The target is WD repeat domain 41 from birds (Aves).

Target sequence: RLNWLFKSSVQTIGEEQVQNPYTELLVLKGHQDIVRFLVQIDDYRFASAGDDGIIFLWNAQSGEKLFELHGHTHKITAIAPFFSSDASDENSHLILTASADRTVIVWDCTTGRQVQKVSCFHSTVKCLTVLQRLDVWLSGGSDLCVWNRKLDLLCKTSHLTDAGKNVNDSL

Starting binder: DFFTLPFINVNGRTRLVVYLLDDRTGERDLSIYRVTPAFAARVIRAAREAGSPEEAERALRPLIDELVEQRIAERRAR

Here is the predicted structure of the unmutated complex.
């Protein structure tokens, strides 16, 4: 029989019988530093992000790199999916990314384009939370800020009783 | 919540996603794995029994580290 087809020796007794708890399906190249975040986009797509400051969108079935999202100049510190419910496109899948560059960027996962960039932060944004039912998102850092989908600041609330650490009340 | 598990779903099937860095060659990648039901059950049990994200990470880290060490060794042997 044609055992020469693969040098993997899949027909070798013993080694062929080894049961692996995991089987590699795909290898995705591109990231230049540690990946810390994974975000499910839909049945076939996910995003990855980390210390290289780049967000990659992948087709997880084919292994295709769909987009490289460039715009941040420092590591990613938070990522969150944000489904569109505004009048422009309710089926749009948006992703919010926060970075040590003190910005939050909103990306359109369908086109790979930056939709909006918020750069009014005075320190690293450390967390992002989306409240889907309210169609708002929260940014956490020095302050807790609430934003609508159009990126208007709706309110800013200090976690501390010492309001002296809030350097931007106009937000 | 506070701890992101290294899983995604692909058309209803759970996949493990692992970041690999071979510190000898500098090669970096994300690898997507099919896992056995036994491995998936171990991960699920560890996550359910954890009382906090820190406990979950502590329980899951050895499982993921074993995979990473094995795959790096296999790639270096090629």
């Amino acid at each position: 029989r044609l055992n020469w087809l693969f040098k993997s020796s899949v027909q070798t007794i013993g080694e062929e019988q080894v049961q692996n708890p995991y089987t590699e399906l795909l290898v995705l190249k591109g990231h230049q530093d540690i990946v810390r975040f994974l975000v499910q986009i839909d049945d076939y797509r996910f995003a990855s992000a980390g210390d290289d400051g780049i967000i990659f969108l992948w087709n997880a079935q084919s292994g295709e790199k769909l987009f490289e999202l460039h715009g941040h100049t420092h590591k990613i510190t938070a990522i969150a999916p944000f489904f569109s419910s505004d009048a422009s496109d309710e089926n749009s899948h948006l992703i919010l990314t926060a970075s040590a560059d003190r910005t939050v960027i909103v990306w359109d996962c369908t086109t790979g384009r930056q939709v909006q960039k918020v750069s009014c932060f005075h320190s690293t944004v450390k967390c992002l939370t989306v409240l889907q039912r309210l169609d708002v998102w929260l940014s956490g850092g020095s302050d807790l800020c609430v934003w609508n989908r159009k990126l208007d600041l709706l309110c800013k609330t200090s976690h501390l009783t010492d309001a002296g650490k809030n350097v931007n009340d106009s937000l | 919540d506070f701890f992101t598990l290294p899983f995604i779903n692909v058309n209803g099937r759970t996949r493990l996603v692992v970041y690999l860095l071979d510190d000898r060659t500098g090669e970096r990648d994300l690898s997507i794995y099919r896992v056995t039901p036994a491995f998936a059950a171990r991960v699920i049990r560890a996550a359910r029994e954890a009382g906090s994200p820190e406990e979950a990470e502590r329980a899951l880290r050895p499982l993921i580290d074993e995979l990473v060490e094995q795959r790096i060794a296999e790639r270096r042997a090629r």

All structures here are computed, so every effect on binding is a prediction rather than a measurement.

## Step 1: Across the sheet

What do the binder edits I8→V, Y19→F, R28→A and R34→N do together?

Prediction: The design ranks lower, so the starting binder remains the incumbent. F19 and A28 lack the polar groups that hydrogen-bonded to the backbone of target D33 and Q32, respectively, and the pose shifts. V8 still meets target F46, and N34 keeps the backbone bond to target T23. No single edit can be blamed.

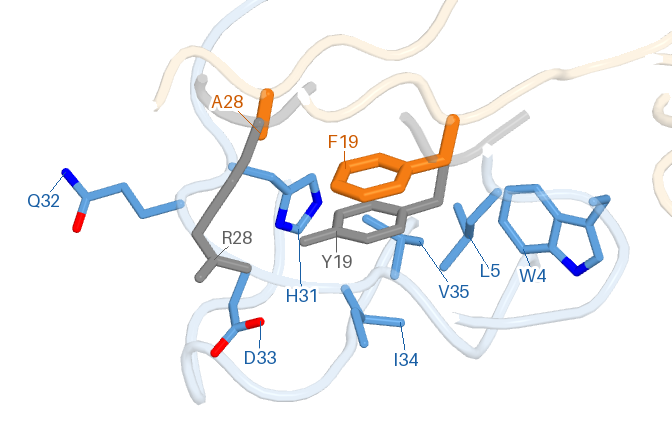
Y19→F and R28→A near target H31 to V35, with old side chains gray, new ones orange and target residues blue. In every panel, a dashed line is a polar contact in that particular model; only those that persist from model to model count as bonds in the text.

## Step 2: Charge and bulk

How does the binder fare with Y19→K in strand 2 and I32→W in strand 3?

Prediction: There is a large predicted loss, and the incumbent stays. Binder Y19 lay against target D33, I34 and V35, and I32 against target L26, L28, F46 and A60. Tryptophan may crowd that nonpolar patch, but the variant cannot be placed reliably, so its contacts are unknown.

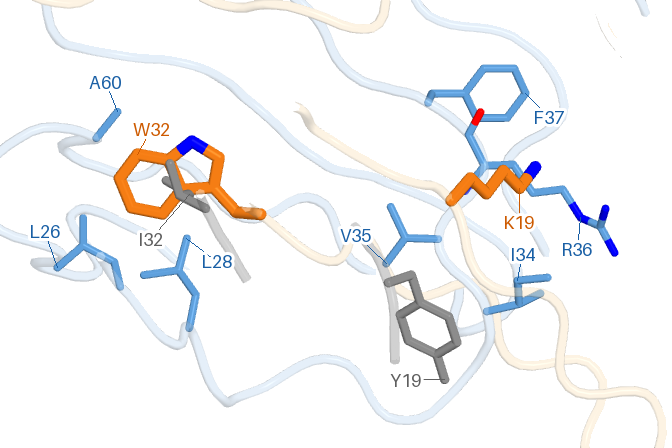
I32→W and Y19→K laid onto the earlier pose, near target L26, L28, I34 and V35.

## Step 3: Positions 6 and 35

What follows from P6→Y in strand 1 and V35→I in strand 3?

Prediction: The modelled interface improves, and both edits carry forward. Where P6 only grazed target L38, Y6 rests against target L5, L38, V39 and Q40 and hydrogen-bonds to the Q40 backbone. I35 settles against target Y22. As the pose shifts, binder F2 and T4 join the interface, while Y19 releases target D33. Removing proline, a poor strand former, may help, though neither edit is tested alone.

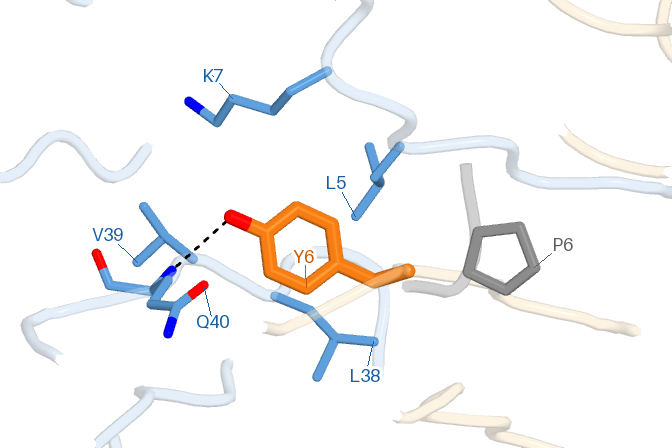
P6→Y near target L38, V39 and Q40, with the old binder laid onto the new pose.

## Step 4: Smaller side chains

What happens with F2→S, L5→A, Y33→F and Q70→D?

Prediction: The set is predicted to impair binding and is dropped. In strand 1, S2 gives up target N3 and I34, while A5 loses backbone bonds to target N3 and L5 and only brushes target W4. F33 and D70 keep their contacts around target Y22. The pose moves, and a looser strand 1 is a plausible cause of the loss.

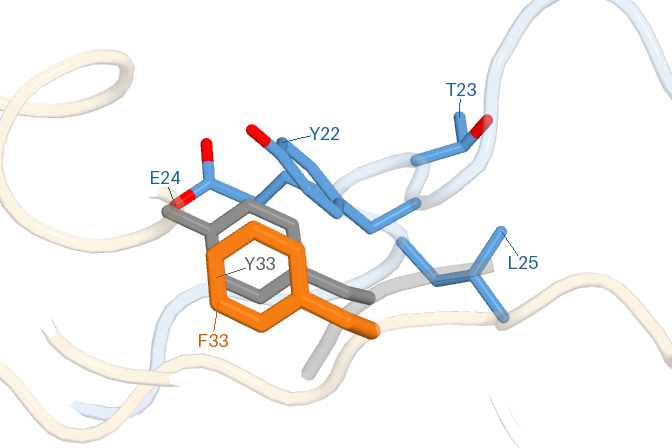
Y33→F beside target Y22, T23 and E24.

## Step 5: Strands and a loop

What about F2→V, L5→I, D23→T and Y33→W?

Prediction: This variant ranks far lower, leaving the incumbent in place. V2 scarcely reaches target I34, and I5 loses its hold on the target's N-terminal stretch. Binder loop position 23 has no lasting contact either way. W33 still covers target Y22, T23 and E24, so the visible losses lie in strand 1, although its bulk could also matter.

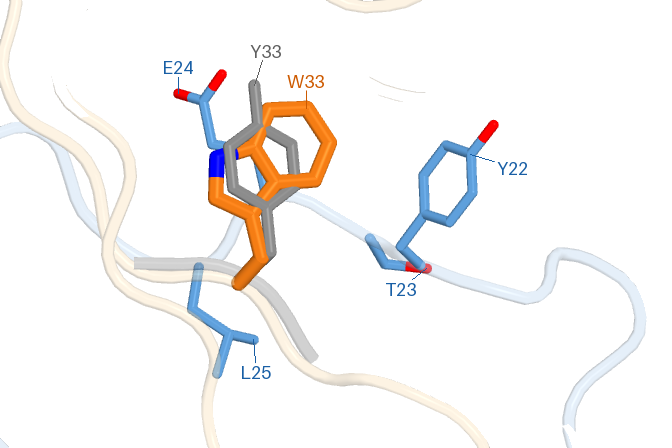
Y33→W beside target Y22, T23 and E24.

## Step 6: A shorter acid

Does E57→D in helix 2 matter?

Prediction: The rank is about the same, and the incumbent keeps E57. The shorter aspartate no longer reaches target L2, while binder S31 gains a hydrogen bond to target E24. The lost contact appears minor or compensated.

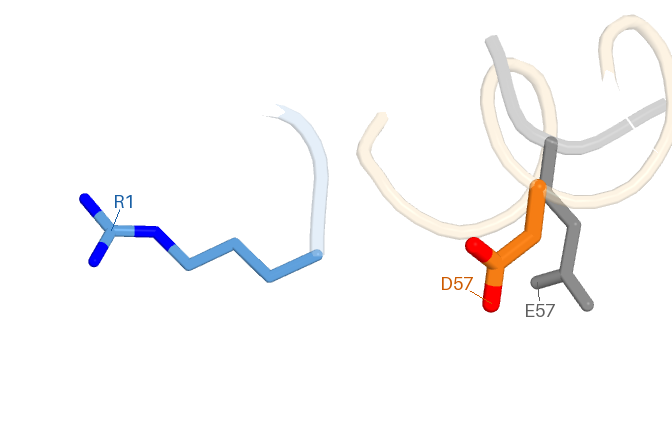
E57→D near target R1, with the old binder laid onto the new pose.

## Step 7: The loop after strand 1

What does N11→R do alone?

Prediction: Modelled binding is essentially unchanged, and the edit is not adopted. Arginine keeps the hydrogen bond and packing with target Y44 but loses the backbone bond to target D43. A new salt bridge between binder R78 and target E24 may offset this.

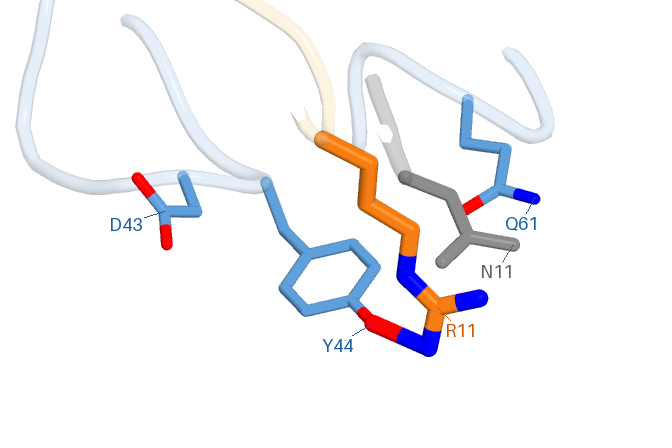
N11→R near target D43, Y44 and Q61.

## Step 8: Positions 32 and 60

How do I32→V in strand 3 and L60→Q in helix 2 compare with the incumbent?

Prediction: The design ranks about level, and neither edit is kept. V32 preserves backbone bonds to target L25 and L26 and contact with target F46, but falls short of target L28 and A60. Binder Q60 lets go of target L2. Valine shares isoleucine's strand-friendly beta branching, which may explain the tolerance.

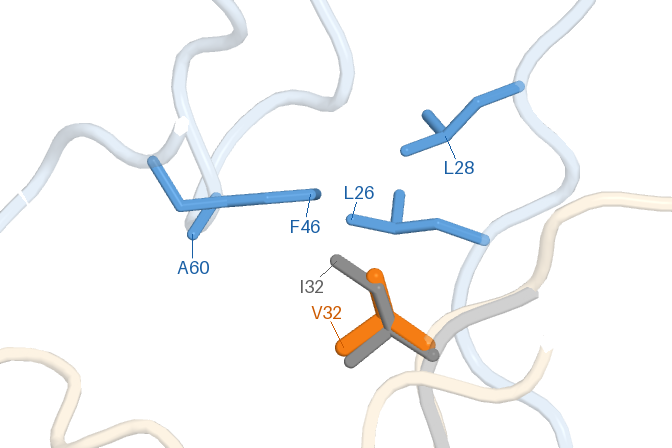
I32→V among target L26, L28, F46 and A60.

## Step 9: Scattered positions

What results from D1→A, I32→L, R48→Q and E66→I?

Prediction: The modelled interface deteriorates, and the incumbent stands. In a shifted pose, L32 keeps its backbone bonds but trades packing against target L28 and F46 for target L25. Binder A1 and Q48 make no stable contact, and I66 adds a backbone hydrogen bond to target Y22. Leucine may fit poorly, since valine retained target F46, but the other edits cloud that inference.

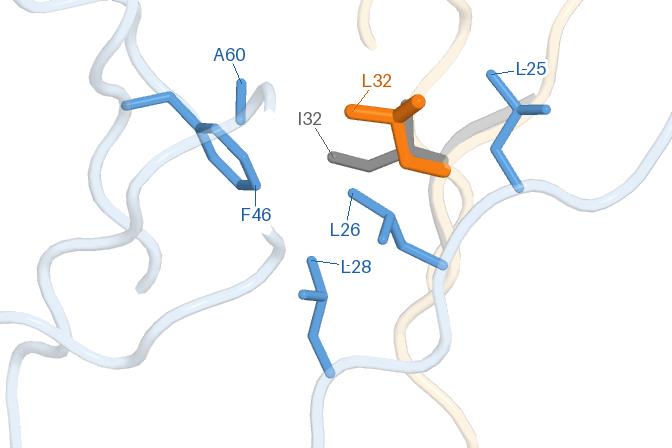
I32→L among target L25, L26, L28, F46 and A60.

## Step 10: Sheet, loop and helix

What is the effect of L5→A, N11→R, Y19→F and R71→I?

Prediction: Together they bring a predicted gain and form the new incumbent. In helix 2, I71 exchanges a salt bridge with target E24 for packing and a backbone hydrogen bond with target Y22. The pose shifts, bringing binder L67 and Q70 onto target P21 and taking I35 and F39 off target Y22. A5 loses its backbone bonds to the target's N-terminal stretch, R11 only skims target D43 and Y44, and F19 stays on target I34 and V35. Closer helix packing may outweigh the losses, though no edit can take sole credit.

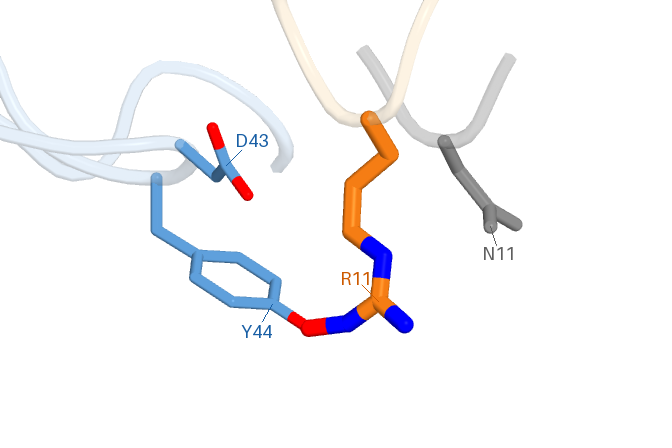
N11→R beside target D43 and Y44.

## Step 11: Lysine in strand 1

How does Y6→K affect the design?

Prediction: It is predicted to improve binding, and K6 joins the incumbent. Lysine lies against target L38 and V39 as tyrosine did, presumably using its hydrocarbon stem. These unchanged contacts do not explain the gain.

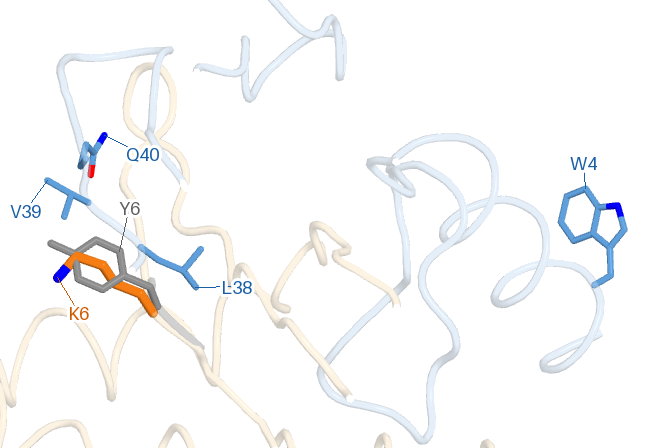
Y6→K near target W4, L38, V39 and Q40.

## Step 12: Along strand 2

What comes of F19→L with L21→Y?

Prediction: The pair ranks lower and is discarded. L19 keeps target V35 but loses target I34, which Y21 now covers. Binder D29 gains a salt bridge with target K29, evidently without making up the difference. An aromatic ring at position 19 may span the nonpolar patch better.

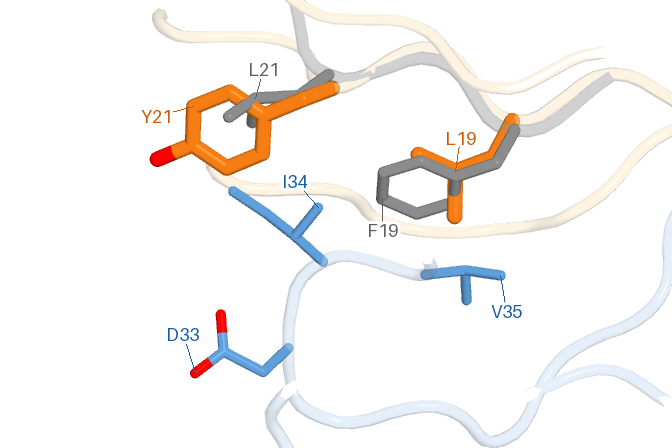
F19→L and L21→Y beside target D33, I34 and V35.

## Step 13: Aromatic side chains

Where do T4→W, V10→H, F19→Y and R34→Y leave the binder?

Prediction: The modelled interface deteriorates sharply, and none is kept. W4 trades packing on target R36 for target V35, H10 adds hydrogen bonds to target D43 and Q61, Y19 keeps its contacts, and Y34 adds packing on target T23. Meanwhile binder F2 leaves target I34, I8 leaves target Q40, and R11 loses a backbone bond to target D43 present in the incumbent. Added bulk may disturb strand 1 and its loop.

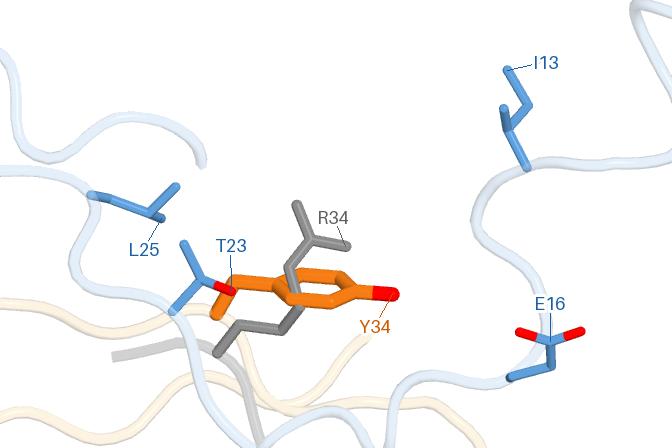
R34→Y near target I13, E16, T23 and L25.

## Step 14: A ring in strand 3

What does L30→F change?

Prediction: The rank hardly moves, so L30 stays. Phenylalanine keeps the backbone bond to target L28 and packing with target L28 and W58, and also reaches target H31, V35, L38 and S48. The site seems to have room, but extra contact brings no clear predicted gain.

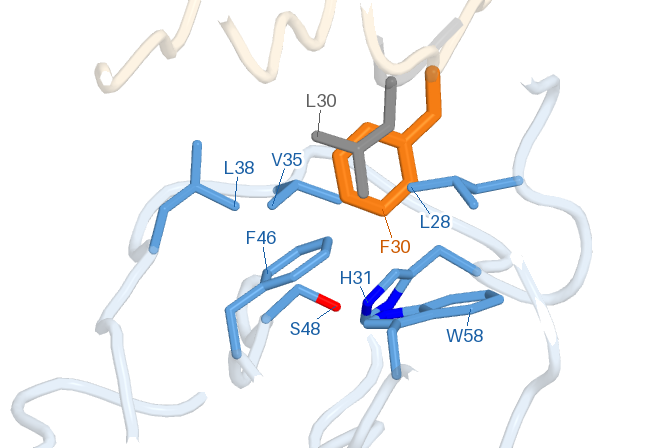
L30→F among target L28, H31, V35, L38, S48 and W58.

## Step 15: Acid to amide

Does D29→N in strand 3 make a difference?

Prediction: Modelled binding holds steady, and the incumbent retains D29. Aspartate only brushes target V27, and asparagine only brushes target V27 and E24, suggesting that this charge matters little.

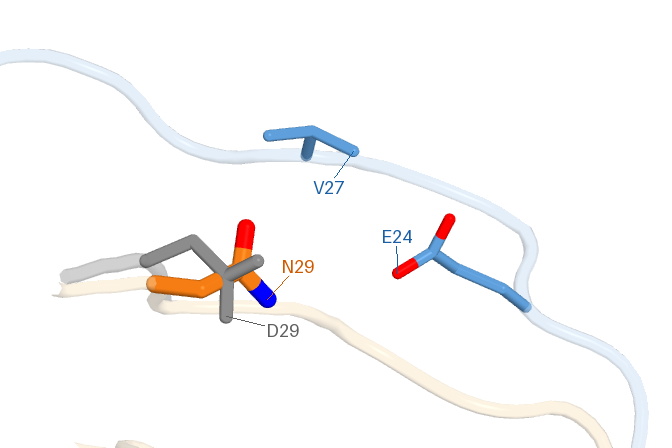
D29→N near target E24 and V27.

## Step 16: Serine in strand 1

How does the binder respond to N9→S?

Prediction: It ranks much as before, and N9 remains. Both residues hydrogen-bond to target Q40 through their backbone, which probably makes the side chain secondary.

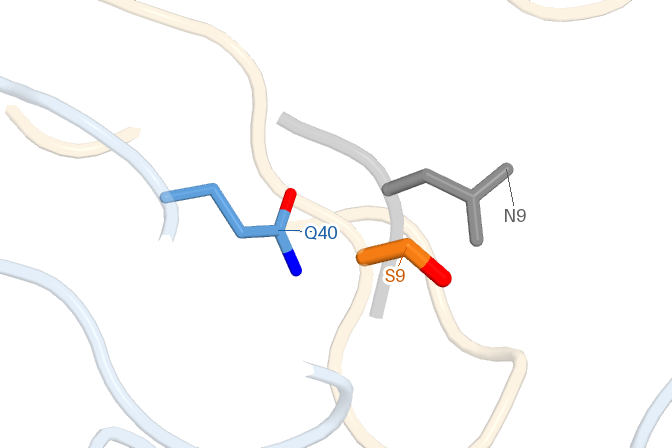
N9→S beside target Q40.

## What does this target want?

The best design ranks far higher than the start and carries L5→A, P6→K, N11→R, Y19→F, V35→I and R71→I.

Final binder: DFFTAKFINVRGRTRLVVFLLDDRTGERDLSIYRITPAFAARVIRAAREAGSPEEAERALRPLIDELVEQIIAERRAR

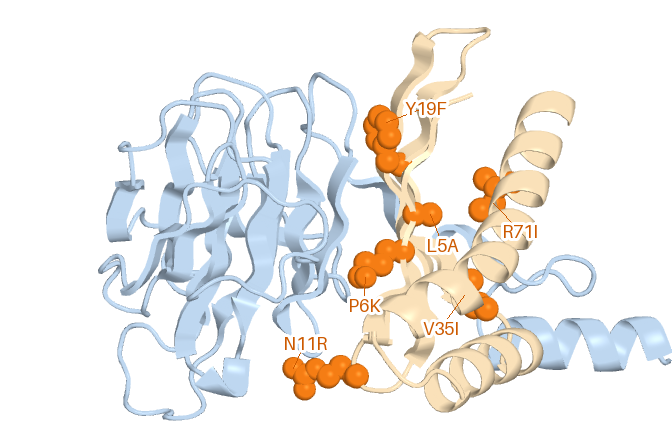
The final complex, with the target pale blue, the binder pale orange and side chains that differ from the start as orange spheres.

The predictions favor a binder whose positions 30, 32, 34 and 36 pair backbone to backbone along target P21 to L28. Position 32 appears to suit a beta-branched side chain that reaches target F46, while position 30 accepts leucine or phenylalanine. Binder Y33, L67, Q70 and I71 gather around target P21 and Y22, and the salt bridge from position 71 seems dispensable.

Elsewhere, the favored design has an aromatic residue at 19 over target I34 and V35, F2 against target I34, lysine at 6 along target L38 and V39, and compact T4 and V10. The predictions argue against shrinking F2, enlarging positions 4 and 10, removing the ring at 19, or placing leucine or tryptophan at 32, although each warning comes from edits made in combination.